Student: The target is cysteine dioxygenase from Actinomycetes, possibly just one domain of it: MERGVLLAAAVADDSDWLDPQYQERPETRDWVLYPVHRASDGHLSILVAVFRAGVSTPVHNHGAWAVVGVYRGRERETWYRRLDDGRVPGRARLQVADTFVNPRGTVTVVPDGTIHSVEALDGTDAISIHVYGTDILTQNRSTFDLRTGSEAPFRPDFTDLGSER

The starting design is a 91-residue minibinder: SFEERLRRLEEFFEAFAEDAERSLRERGFSDEEIAEVKRQAREAQREYREEFEDADRKGVSEEELEILARALLFGYVMNVLRILHEAARRR

Computed backbone of the complex, before any changes:
Amino acid sequence: MERGVLLAAAVADDSDWLDPQYQERPETRDWVLYPVHRASDGHLSILVAVFRAGVSTPVHNHGAWAVVGVYRGRERETWYRRLDDGRVPGRARLQVADTFVNPRGTVTVVPDGTIHSVEALDGTDAISIHVYGTDILTQNRSTFDLRTGSEAPFRPDFTDLGSER
Amino acid sequence: SFEERLRRLEEFFEAFAEDAERSLRERGFSDEEIAEVKRQAREAQREYREEFEDADRKGVSEEELEILARALLFGYVMNVLRILHEAARRR
């Protein structure tokens, strides 16, 4: 499935509409993930991610589709192709398939099964909004280590901004 | 199919709008404030439905329809979050 790219007027808007609490990152952390919405039926969730300039996420998947909009800064997104057949537990051979630069206002449709990483560019924090077709906080998914050719469960550390009421 | 994708898209719109309304009620927004948020969300939903229908009439592929549906869902979510932010700021 191919990458879809759109410009969303709401994300490209110059007004400072995103709640400031989702835009903060302590200097001691390379990134912060804010779970800002979780649908009660588990079919949708929304994160805001704040990345320190120059920081890259682990190589990972989602276990569902995602749509990502860049709110501030620029992000480099790298997609990987899996070369092995997945039959050896814990092993995954990956090859870079494509690389994109996503400036503010870019909306990227990320198909289910995509393996990718995201790197904040420029000298400022990058902020992006992520919509997932699952409750990403509980979703089984993987991280990948390109150097060792390994695949492991992915358990990111989410910042809890509050529980659902 | 187009009809199945449209149905799913509208179900997502409605479910997200219901969650937003519930959040506003729990935060103590007035019936009038909630009604205005709902009006704006319905307008956004109508606009995105029309865009999706127009793409289908133009004969875009099933793959392109899937990509468009996900992009429109994202746009709707962003519009509702913006509407909620503006409503909260006015309090």

How does it sit?

Tutor: Every structure and outcome here is computed, with nothing measured in an assay. Binder helix 3 provides most of the contact. Its F74 nestles among target V11, V67, V68, G69, V107, I129 and V131, while its M78, R82 and H85 gather around target W17. From helix 1, F12 rests on target L44, and F16 on target H37 and I46.

Student: So if I introduce I67R into the binder, does binding go down?

Tutor: Yes, predicted binding drops. On helix 3, I67 only grazes target E2, G4 and V109, and with arginine the binder cannot be placed reliably. Such light contacts leave the cause unclear.

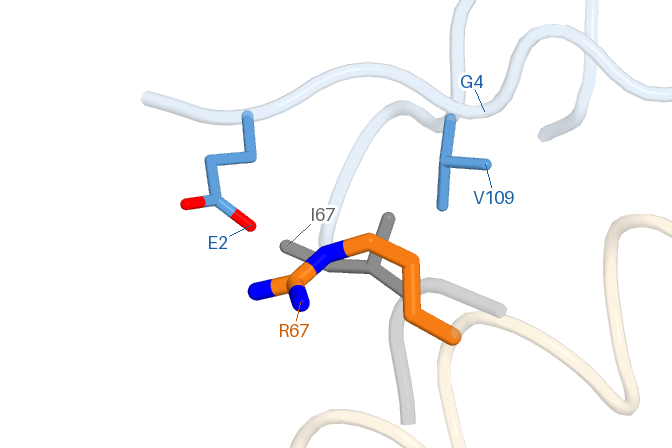
Binder I67R with target E2, G4 and V109, showing the old side chain in gray, the new in orange and target residues in blue. In every panel, a dashed line is a polar contact in that particular model; the text follows the consensus of the predictions, so the two can differ.

Student: How would you describe the impact of F16N?

Tutor: Strongly negative, the predictions say. The ring lies against target H37 and I46, whereas asparagine yields no dependable pose. A small polar amide probably cannot replace that broad nonpolar face.

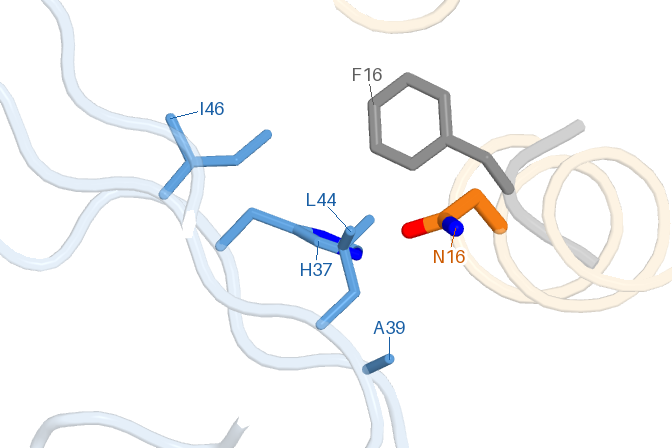
Binder F16N, laid onto the earlier design's pose, with target H37, L44 and I46.

Student: Following F16Q, how does the binder compare with the current lead?

Tutor: It is predicted to bind worse, so the starting design stays. The placement is again uncertain. Glutamine is longer than asparagine and costs less, but is presumably still too polar to replace the ring against target H37 and I46.

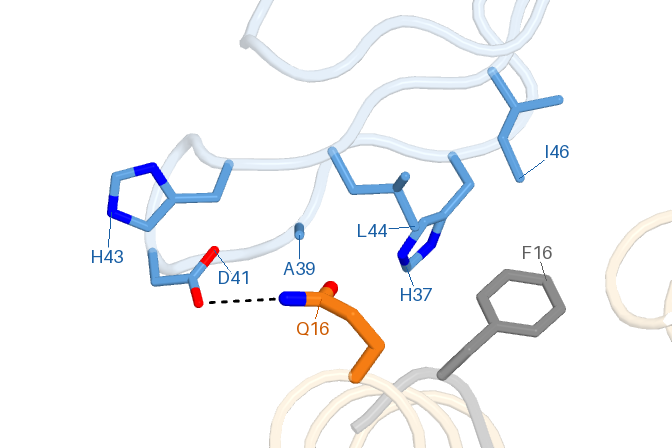
Binder F16Q with target H37, L44 and I46.

Student: If I introduce R70L, does binding fall?

Tutor: No, predicted binding holds about steady, and the lead is unchanged. At this helix 3 position, both side chains touch target W65 and V109, suggesting that leucine can stand in for arginine's hydrocarbon stem.

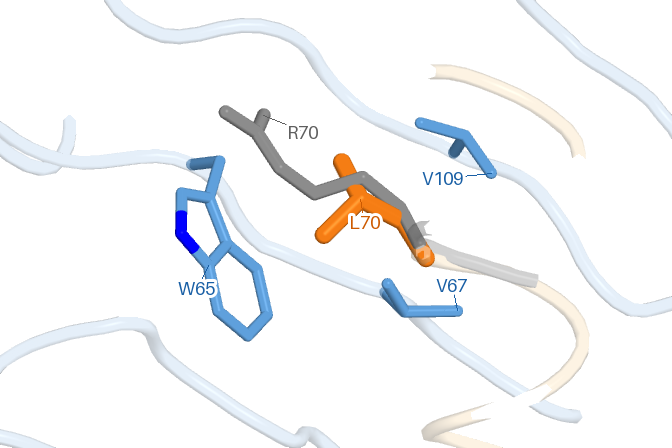
Binder R70L with target W65, V67 and V109.

Student: What impact does A71L have?

Tutor: A large positive one in the predictions, and this becomes the current lead. On helix 3, alanine touches target L6, while leucine reaches target L7 and V109, probably filling nonpolar space. Elsewhere, binder R82 gains a hydrogen bond to the backbone of target A10, and binder R70 leaves target V109.

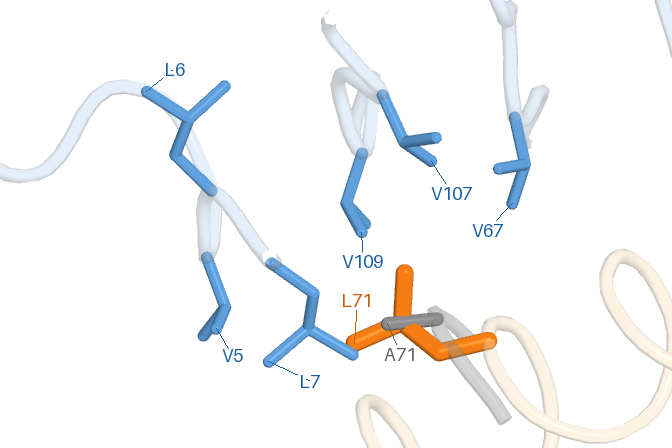
Binder A71L with target L6, L7 and V109.

Student: Following R70E, how does the binder compare with that lead?

Tutor: It is predicted to bind far worse. Glutamate touches target W65 just as arginine does, so the contacts alone don't explain it. A negative charge may be unwelcome against that aromatic ring.

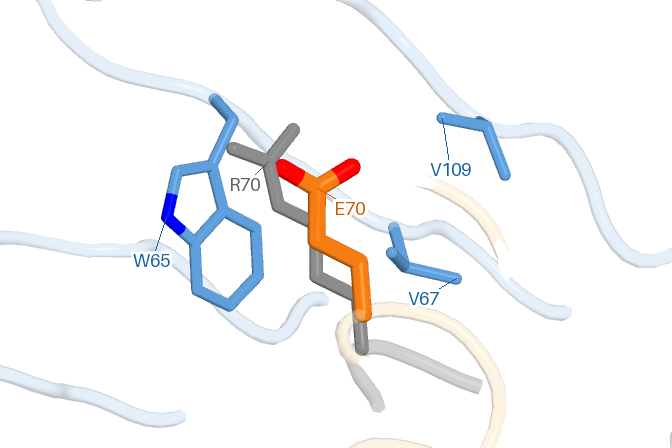
Binder R70E with target W65, V67 and V109.

Student: So if I introduce H85L, does binding go down?

Tutor: Yes, predicted binding drops sharply. In the current lead, this histidine late in helix 3 leans on target W17 and hydrogen-bonds to the backbone of target D16. Leucine keeps the tryptophan contact but cannot form the bond, and binder R82 loses its bond to target A10. Those polar losses may be responsible.

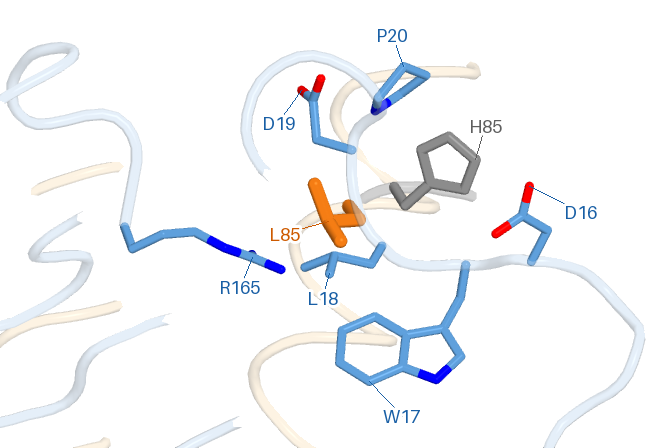
Binder H85L with target D16, W17 and L18.

Student: How would you describe the impact of R70A?

Tutor: Very negative, by prediction. Alanine touches target V109 instead of W65, and binder H85 loses its bond to target D16. Together, the substitutions at 70 suggest a need for bulk without negative charge, though the leucine result comes from the earlier lead.

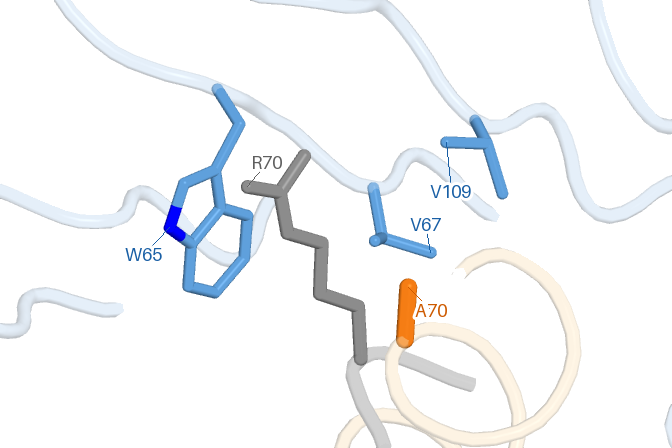
Binder R70A with target W65, V67 and V109.

Student: After H85V, how does the binder compare with the current lead?

Tutor: Its modelled binding is worse. Valine only brushes target W17 and cannot bond to target D16. Binder F12, V77 and R82 also lose contacts with target L44, V131 and A10, respectively. Again a purely nonpolar side chain seems unsuitable, although the contacts don't explain why valine costs less than leucine.

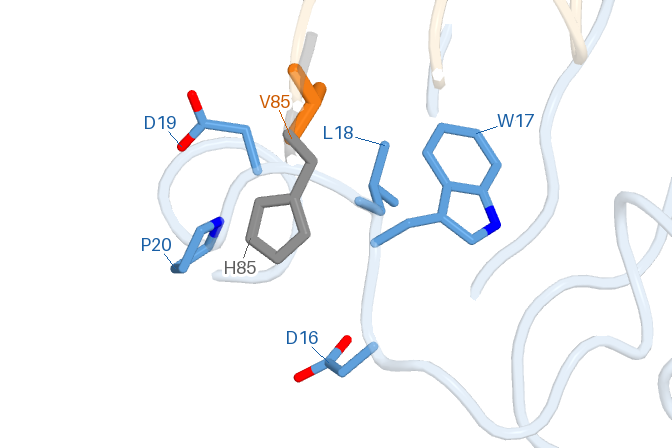
Binder H85V with target D16, W17 and L18.

Student: If I introduce M78I, does binding weaken?

Tutor: No, predicted binding goes up, and M78I joins A71L in the current lead. In the previous lead, this helix 3 methionine touches target V11 and W17. Isoleucine keeps both and adds target A10 and I129, so its branched shape probably fits more snugly. The gain comes despite binder H85 losing its bond to target D16, so that particular bond seems dispensable.

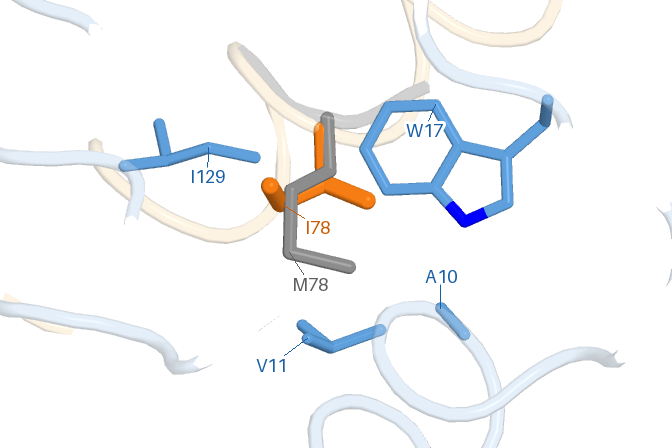
Binder M78I with target A10, V11, W17 and I129.

Student: What is the effect of E51L?

Tutor: Negative, according to the predictions. From helix 2, E51 lies against target R3 and forms a salt bridge with it. Leucine makes no lasting target contact, so losing the charge pair is the likely cost.

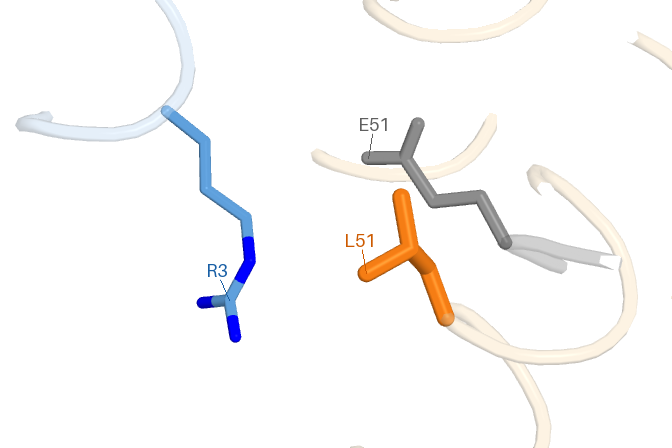
Binder E51L with target R3.

Student: In the round with A15S, how does the binder compare?

Tutor: It is predicted to bind comparably, so alanine stays. On helix 1, A15 has no consistent target contact, and serine just skims target H37. Binder E51 and I78 lose some packing against target R3 and A10, respectively, with little apparent consequence.

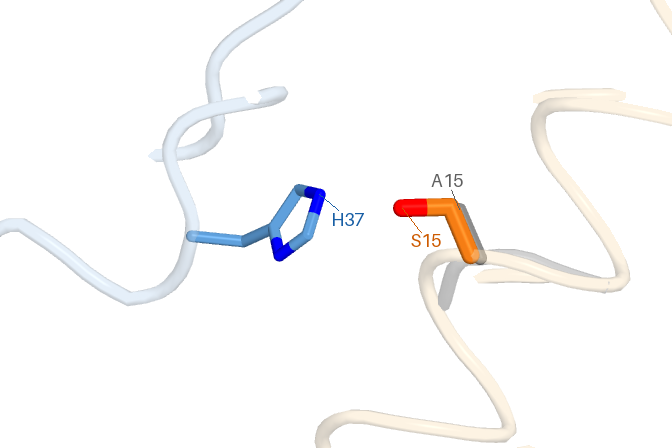
Binder A15S with target H37.

Student: So if I introduce R82Y, does binding go down?

Tutor: No, it is expected to hold about steady, and the lead stands. On helix 3, arginine bonds to the backbone of target A10, forms a salt bridge with target D13 and rests on target W17. Tyrosine keeps only the tryptophan contact, and binder L71 leaves target L7. Perhaps aromatic packing offsets those losses.

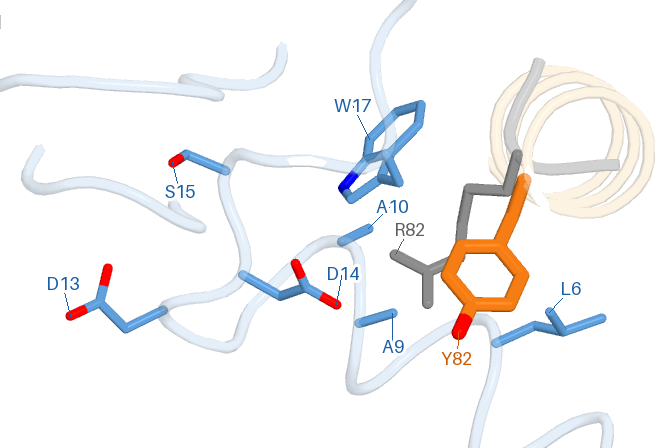
Binder R82Y with target A10, D13 and W17.

Student: How would you describe the impact of F74V?

Tutor: Severely negative in the predictions. The ring spans the nonpolar pocket between target V11 and the strands, while valine reaches only target L7, V67 and V131, probably leaving a cavity. Binder E51 also loses its salt bridge to target R3, and binder L71 its contact with target L7.

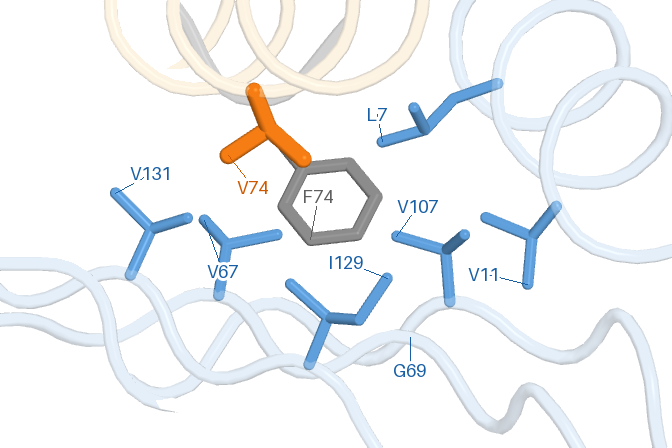
Binder F74V with target L7, V11, V67, V107, I129 and V131.

Student: Following R82K, how does the binder compare with the current lead?

Tutor: It is predicted to bind better, and the substitution is kept. Lysine preserves the bond to target A10, the salt bridge with target D13 and the packing on target W17. Binder L71 gains contact with target R3 as binder E51 loses its packing there, and binder H85 switches its backbone bond from target W17 to D16. The slimmer cation may let the helix settle better.

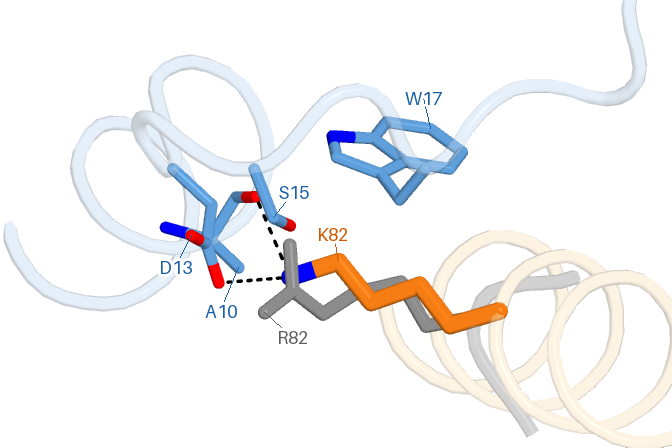
Binder R82K with target A10, D13 and W17.

Student: Which design comes out best overall?

Tutor: The one carrying A71L, M78I and R82K, which has a confidently modelled interface and is predicted to bind far better than the start: SFEERLRRLEEFFEAFAEDAERSLRERGFSDEEIAEVKRQAREAQREYREEFEDADRKGVSEEELEILARLLLFGYVINVLKILHEAARRR

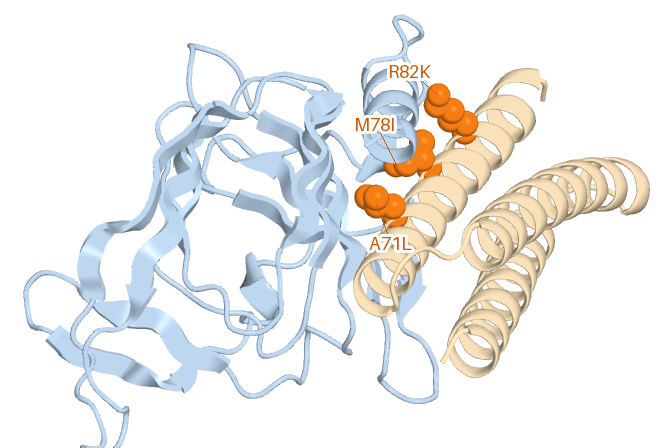
The final complex, with the target pale blue, the binder pale orange and binder L71, I78 and K82 as orange spheres.

Student: What does this target want from a binder?

Tutor: The predictions favor a nonpolar core on binder helix 3: a large aromatic at 74 in the pocket, leucine at 71 against target L7 and V109, and isoleucine at 78 against target V11, W17 and I129. Flanking it, they favor phenylalanine at binder 16 and a bulky, non-acidic side chain at binder 70. Around the rim, they favor binder E51 paired with target R3, binder K82 paired with target D13, and binder H85 within hydrogen-bonding reach of the target loop at D16 and W17.

On the binder, they argue against shrinking 74, polar amides at 16, arginine at 67, alanine or glutamate at 70, and aliphatic replacements at 51 or 85.